# A nanobody against a Bacillaceae glutaredoxin

The starting design is a 122-residue nanobody (VHH) with no reliably predicted position on its target, a glutaredoxin family protein from Bacillaceae, or possibly one domain of it.

Target sequence: MNYILYTIDGCSKCHMARKHLLEENIPFLEINILKNPSAAIQLKKKMKEIIAPVLVSDDRIIVGSDILLMKGEIR

Starting nanobody: QVQLQESGGGLVQPGGSLTLSCAASGYTSDINSYGWFRQAPGKENEGVAAIYTFLGDTTYADSVKGRFTISRDNAKDTVYLRMNSLKPEDTAIYYCASSDSFGMRRPFYDYWGQGTQVTVSS

Predicted starting complex, target first:
Amino acid sequence: MNYILYTIDGCSKCHMARKHLLEENIPFLEINILKNPSAAIQLKKKMKEIIAPVLVSDDRIIVGSDILLMKGEIR
Amino acid sequence: QVQLQESGGGLVQPGGSLTLSCAASGYTSDINSYGWFRQAPGKENEGVAAIYTFLGDTTYADSVKGRFTISRDNAKDTVYLRMNSLKPEDTAIYYCASSDSFGMRRPFYDYWGQGTQVTVSS
């Protein structure tokens, strides 16, 4: 599992995405791009914009409210 | 709870310059990004530029990069779009928008102005 959730402080859409991923038991690492300027630069290079929330893995990029459509494996 | 009002649109010749303004009022402390969007006749609404309030960084559409500059007055809740080297294809209604998230994509923006017309013609 290698999902990274890029977020910012004070972002309601970021909070909803985080909450959903936790509820679905989808593992992720969170990077707050306001606290990590190098991550913001890398994200801008990858996406051509600074964007949050966005969930990124090696083979998937899921943007904004589309994160809320993800389903995890339920044990 | 955010109101946005654009101004500064008008008619300008190709190669000319124009500066748009966007005055924000209401709960402006919740704003994490401002964006300028435009819609030309027969085209989809597209993001032009965005400025991220806490980060201070900016993003531009490829079609305007190097010609347009988005900026923000820290003492006022006002955002500007300075447009240089204007082309006929820049003709559109320009909208200011605000969000509590980051991005240049229309669904990320919660509050919108009424738009101001920019026309680039000989």

Numbering runs sequentially along each chain and follows no antibody scheme. All structures here, and the effects of all sequence changes, are inferred by computation rather than measured. Each mutant is made from and compared with the current lead, the best design so far, which at first is the starting nanobody.

## CDR1 and the middle of CDR3

The binder's M104 lies in CDR3 and, with the pose unsettled, has no known partner. Is M104P a good or bad idea for binding?

Prediction: A bad idea; computed binding drops. The pose stays uncertain, so contacts offer no explanation, though proline does restrict a loop's shape and removes a backbone NH.

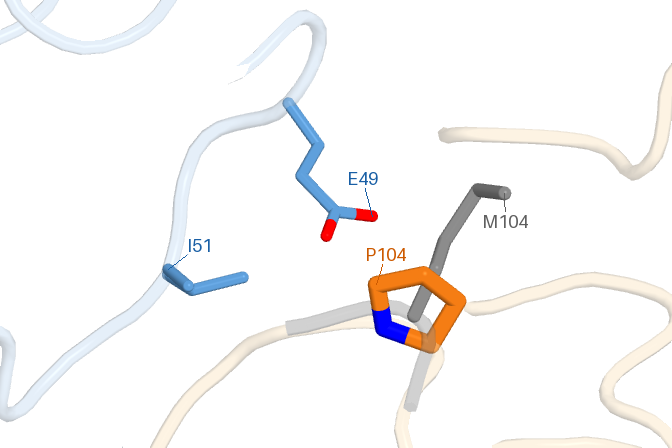
M104P beside the target's E49 and I51, with the old side chain in gray, the new one in orange and target residues in blue. Here and below, any dashes link polar atoms that lie close in one sampled model; a bond that most other predictions lack is treated as absent in the text.

The binder's N32, in CDR1, also has no contacts that can be assigned yet. Is N32D likely to strengthen binding?

Prediction: No, it probably weakens it. Aspartate keeps the shape of asparagine but swaps a hydrogen-bond donor for a negative charge. No dependable pose emerges to show whether that is the cause.

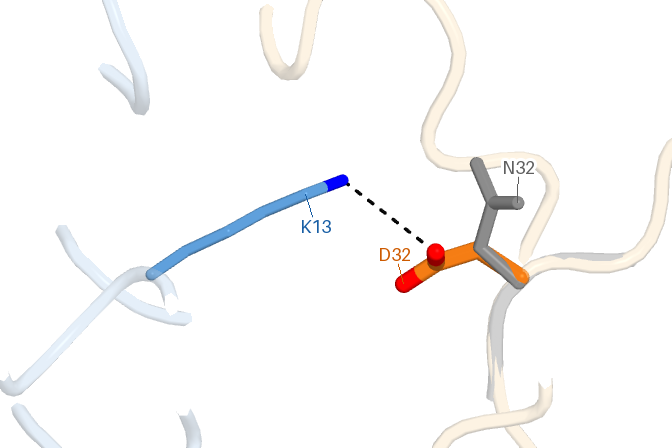
N32D near the target's K13, with the old binder laid onto the new pose.

The binder's G103 is a flexible point in CDR3 with no established partner. Could G103F weaken the interaction?

Prediction: Yes, it likely does. The mutant still finds no settled position. A large ring may be hard to accommodate here, but that is a guess.

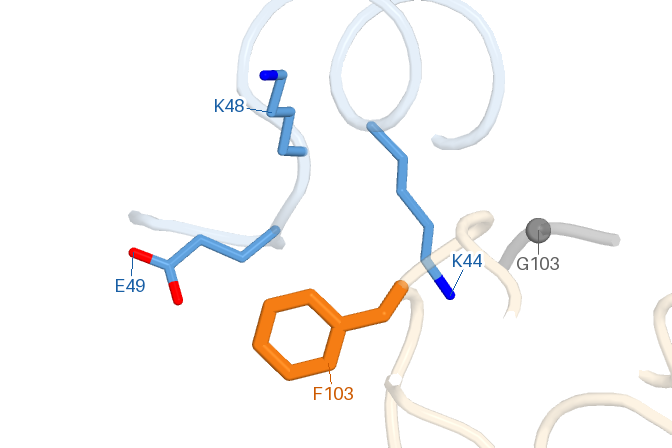
G103F with the target's K44, K48 and E49, the old binder superimposed on the new pose.

N32V puts a branched hydrophobic residue in the binder's CDR1, and G103D adds a charge to CDR3, both at sites without defined contacts. Which word fits this mutant's binding, stronger or weaker?

Prediction: Weaker, in the model. The pose remains unresolved, and the effects of the two substitutions cannot be separated.

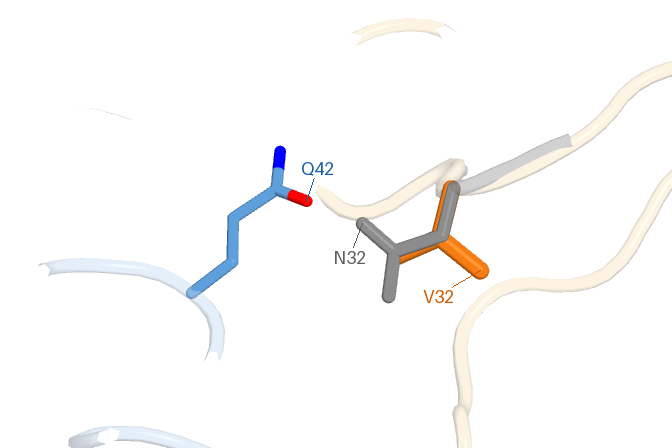
N32V near the target's Q42, with the old binder overlaid on the new pose.

G103S gives the same CDR3 glycine, still without a known partner, a small polar side chain. Is it true that binding would be unaffected?

Prediction: No, binding is expected to rise, and this mutant becomes the current lead. A defined pose appears, with the binder's S103 grazing the target's loop at E49, I50 and I51. Such light contact suggests that serine may help mainly by shaping CDR3, limiting glycine's freedom without the bulk of phenylalanine or the charge of aspartate.

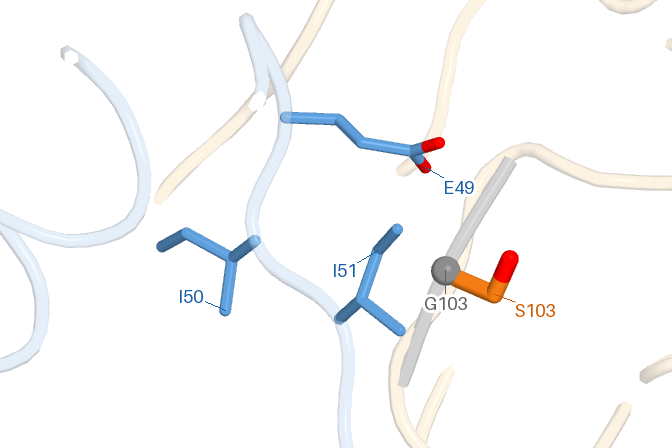
G103S alongside the target's E49, I50 and I51.

## The aromatic side chains and CDR1

In the current lead, the binder's N32 rests against the target's I8 and hydrogen-bonds to the backbone of G10. The binder's F108, in CDR3, lies against the target's I51, V63 and G64. Is binding worse or better with N32I and F108L together?

Prediction: Much worse; the model can no longer place the nanobody reliably. Isoleucine cannot make a side-chain hydrogen bond, and leucine lacks the ring's broad face. Either loss, or both, could be responsible.

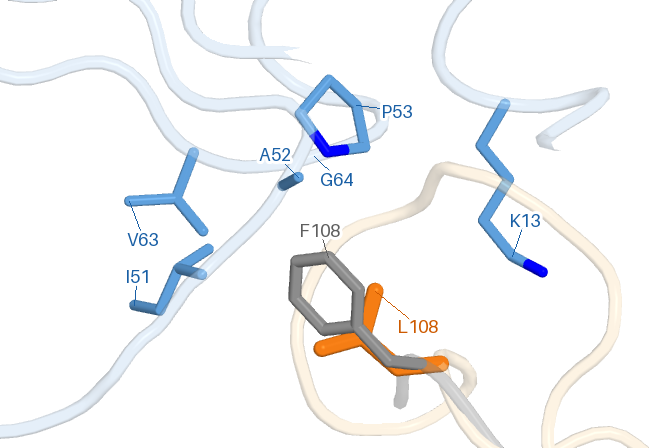
F108L laid onto the earlier design's pose, among the target's K13, I51, A52, P53, V63 and G64.

The binder's F54, in CDR2, leans on L34 in a target helix. Is F54S a good or bad idea?

Prediction: A good idea; predicted affinity rises, and the current lead now carries G103S and F54S. The binder's S54 only brushes the target's L34, so the contacts do not explain the gain. Perhaps the smaller residue lets the surrounding loops settle more easily.

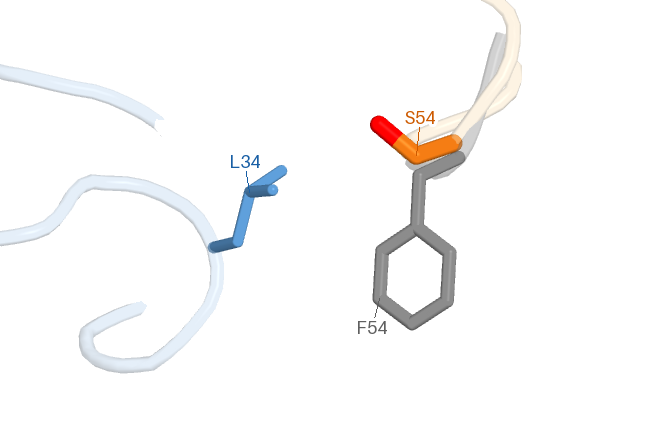
F54S next to the target's L34.

The binder's F108 still covers the target's I51, V63 and G64, and its backbone hydrogen-bonds to the target's K13. Is F108W likely to strengthen binding?

Prediction: No, it probably weakens it sharply, and the pose becomes uncertain. Tryptophan is aromatic too, but its larger ring system may not fit a site that phenylalanine already fills.

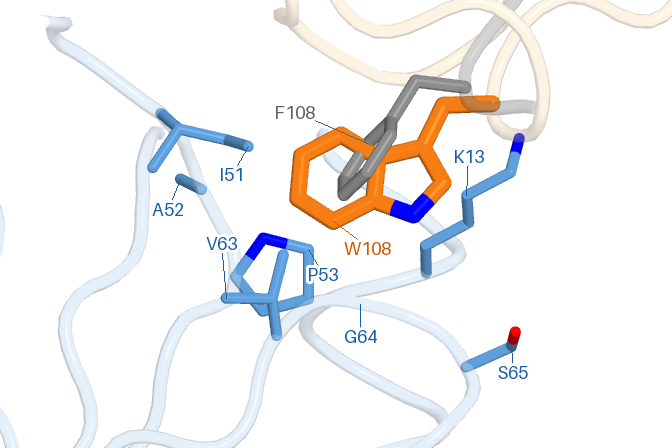
F108W with the target's K13, I51, A52, P53, V63, G64 and S65.

The binder's Y52, in CDR2, sits against the target's I50 and hydrogen-bonds to its backbone. Could Y52F weaken the interaction?

Prediction: Unlikely; it should stay similar, so the current lead keeps tyrosine. F52 loses the hydrogen bond but holds its contact with the target's I50. Elsewhere, the binder's D100 gains contact with the target's S12, and the binder's M104 loses a backbone hydrogen bond to the target's E49. The ring appears to matter more than the hydroxyl.

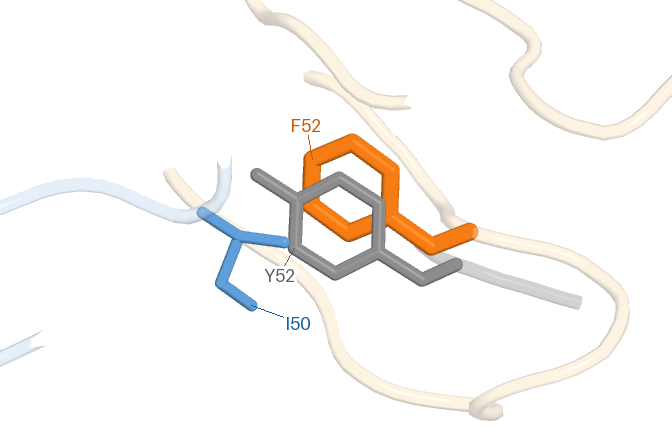
Y52F beside the target's I50.

The binder's N32 touches the target's I8, and in this lead its hydrogen bond goes to the backbone of D9. Is binding stronger or weaker with N32S?

Prediction: Far weaker, with no trustworthy pose in the model. Serine can form hydrogen bonds, but it may be too short to reach the target's loop. Aspartate also fared worse here, as did the paired mutants containing valine or isoleucine, which suggests a need for both the length and the amide of asparagine.

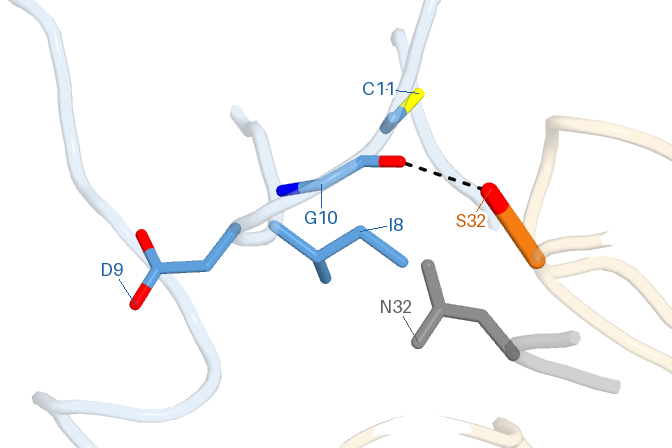
N32S near the target's I8, D9, G10 and C11.

## Around the target's K13 and E49

The binder's D110, in CDR3, forms a salt bridge with K13 in a target helix. Is it true that D110E would leave binding unaffected?

Prediction: Yes, computed binding is essentially unchanged, and the substitution is not kept. E110 preserves the salt bridge, although the binder's R105 loses contact with the target's V63. The flexible lysine can probably meet an acid of either length.

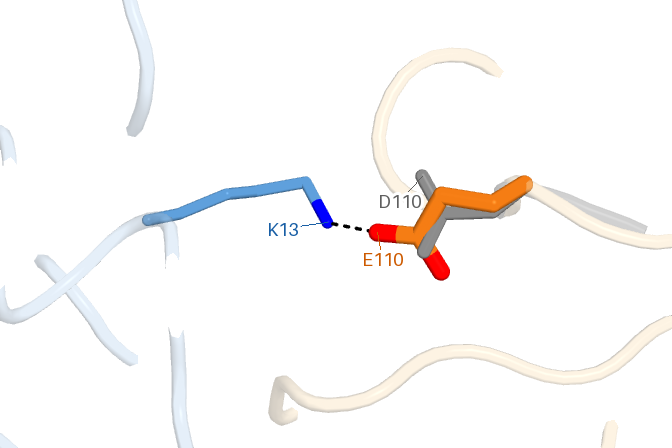
D110E and the target's K13.

The binder's F102, in CDR3, nestles among the target's I8, L34, I50 and I51 and makes a backbone-to-backbone hydrogen bond with A52. The binder's R105 forms a salt bridge with the target's E49 and lies along I51 and V63. Is binding worse or better with F102W plus R105N?

Prediction: Far worse, and the modelled pose is no longer dependable. Tryptophan could crowd the hydrophobic cluster, while asparagine has neither the charge nor the reach of arginine. This mutant cannot tell those explanations apart.

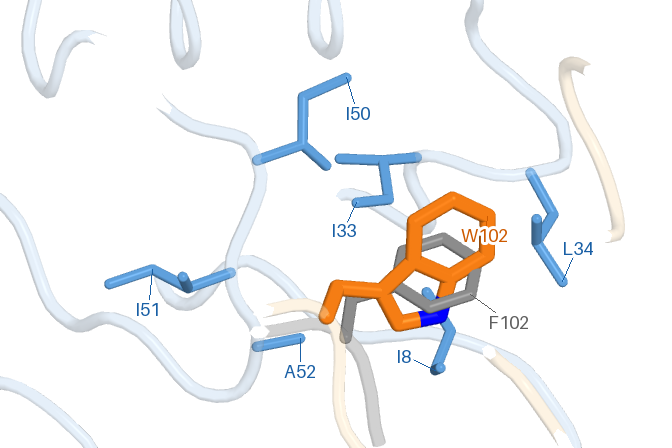
F102W among the target's I8, I33, L34, I50, I51 and A52.

Y52E replaces the binder's ring that rests on and hydrogen-bonds to the target's I50, while D110Q replaces the acid paired with the target's K13. Are they a good or bad idea together?

Prediction: A bad idea; predicted binding falls steeply and the pose is left in doubt. The tolerated Y52F and D110E kept the ring and the charge, respectively, whereas this mutant gives up both. That is a plausible cause, though each substitution's share is unknown.

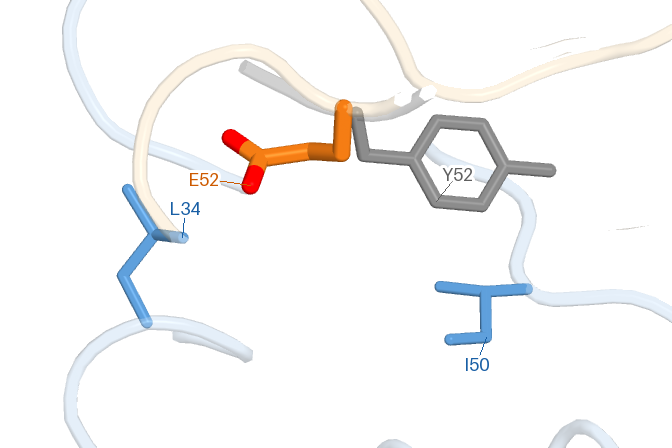
Y52E laid onto the earlier design's pose, near the target's L34 and I50.

The binder's D100, in CDR3, touches the target's C11, hydrogen-bonds to both the backbone and side chain of S12, and forms a salt bridge with K13. Is D100Q likely to strengthen binding?

Prediction: No, it probably weakens it greatly, leaving no reliable pose. A short, negatively charged side chain suits the backbone NH groups, hydroxyl and lysine at the start of this target helix. Glutamine is longer and neutral, and probably cannot reproduce that network.

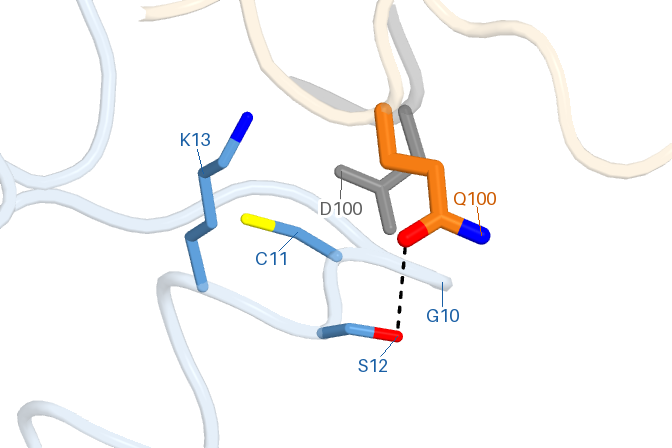
D100Q with the target's G10, C11, S12 and K13.

## CDR2 and the target's I33, L34 and I50

The binder's D57, in CDR2, lies against the target's I50, while its P107, in CDR3, makes no consistent target contact. Could D57V together with P107E weaken the interaction?

Prediction: Unlikely; the pair should strengthen it, and both join G103S and F54S in the current lead. V57 only skims the target's I50, and E107 has no regular partner. The binder's L55 gains contact with the target's I33, while the binder's F102 loses the target's I50 and M104 loses its backbone hydrogen bond to the target's E49. Removing a charge beside a hydrophobic residue may help, as may freeing CDR3 from a proline, but neither substitution is tested alone.

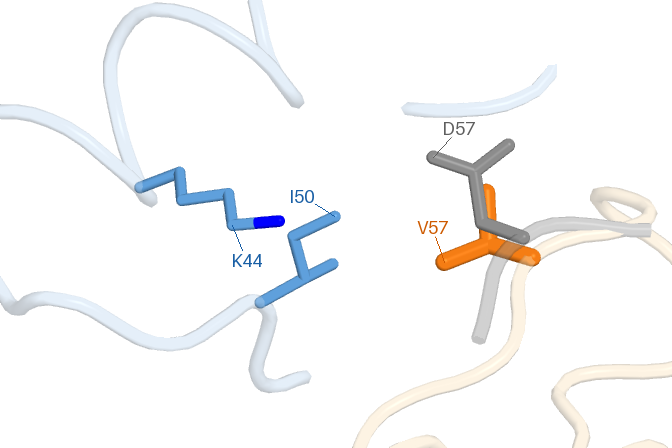
D57V near the target's K44 and I50.

The binder's T53, in CDR2, has no lasting contact with the target. Is binding stronger or weaker with T53V?

Prediction: Neither; it is expected to be about equal, and threonine stays. Valine has a similar shape and also stays clear of the target, which probably explains the lack of effect.

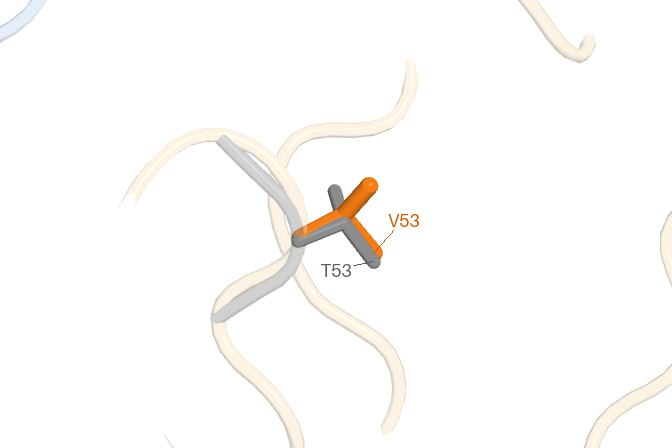
T53V, with no target residue close enough to be drawn.

The binder's L55, in CDR2, fits against the target's I33, L34 and I50. Is it true that L55I would leave binding unaffected?

Prediction: No, modelled binding drops, so the current lead keeps leucine. I55 retains just a faint contact with the target's L34. The binder's N32 gains a hydrogen bond to the backbone of the target's G10, and the binder's F102 reaches the target's I33, but these evidently do not compensate. Isoleucine branches closer to the backbone and probably cannot span the patch as leucine does.

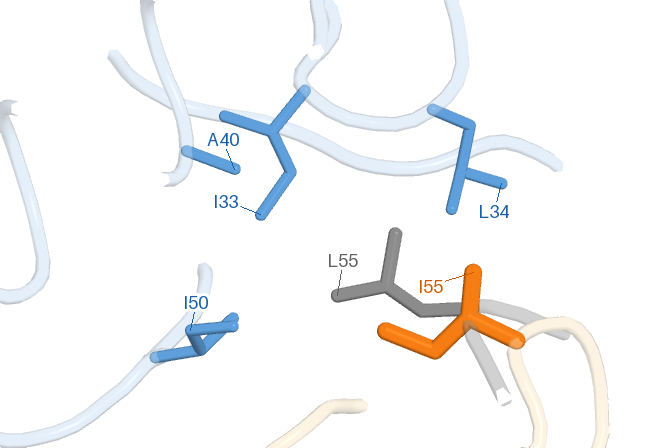
L55I with the target's I33, L34, A40 and I50.

## The whole interface

The best design carries F54S, D57V, G103S and P107E. It is predicted to bind far better than the starting nanobody, with moderate confidence in the modelled interface.

Final nanobody: QVQLQESGGGLVQPGGSLTLSCAASGYTSDINSYGWFRQAPGKENEGVAAIYTSLGVTTYADSVKGRFTISRDNAKDTVYLRMNSLKPEDTAIYYCASSDSFSMRREFYDYWGQGTQVTVSS

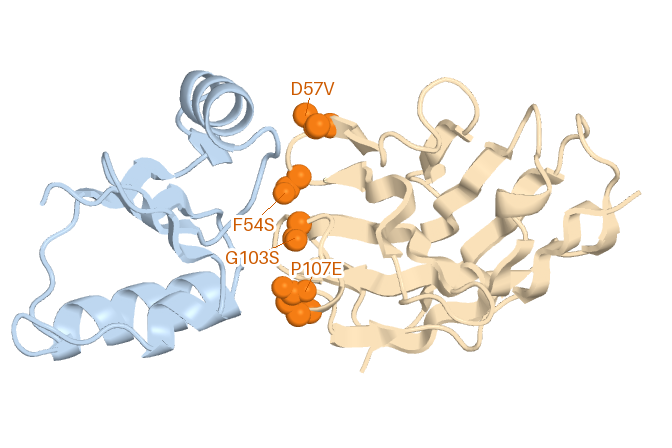
The whole final complex, with the target in pale blue, the binder in pale orange and side chains that differ from the start as orange spheres.

The predictions favor a binder that covers the target's hydrophobic surface with closely fitted side chains. The binder's F102 meets the target's I8, L34 and I51 and pairs with the backbone of A52. The binder's F108 covers the target's I51, V63 and G64, and its L55 spans the target's I33, L34 and I50. Binder position 52 appears to need an aromatic ring against the target's I50, with the hydroxyl optional.

Around that surface, the predictions favor matched polar groups: the binder's D100 at the target's C11, S12 and K13, an acid of either length at binder position 110 for the same lysine, and the binder's N32 at the target's I8 and D9. The binder's R105 pairs with the target's E49, though its own contribution is not isolated. Serine is favored at binder positions 54 and 103, and V57 and E107 are supported only as a pair.

The predictions argue against tryptophan at binder position 108, isoleucine at 55, glutamine at 100, phenylalanine at 103, proline at 104, and serine or aspartate at 32. Evidence against F102W, R105N, F108L, Y52E, D110Q and the other substitutions at 32 and 103 comes only from paired changes.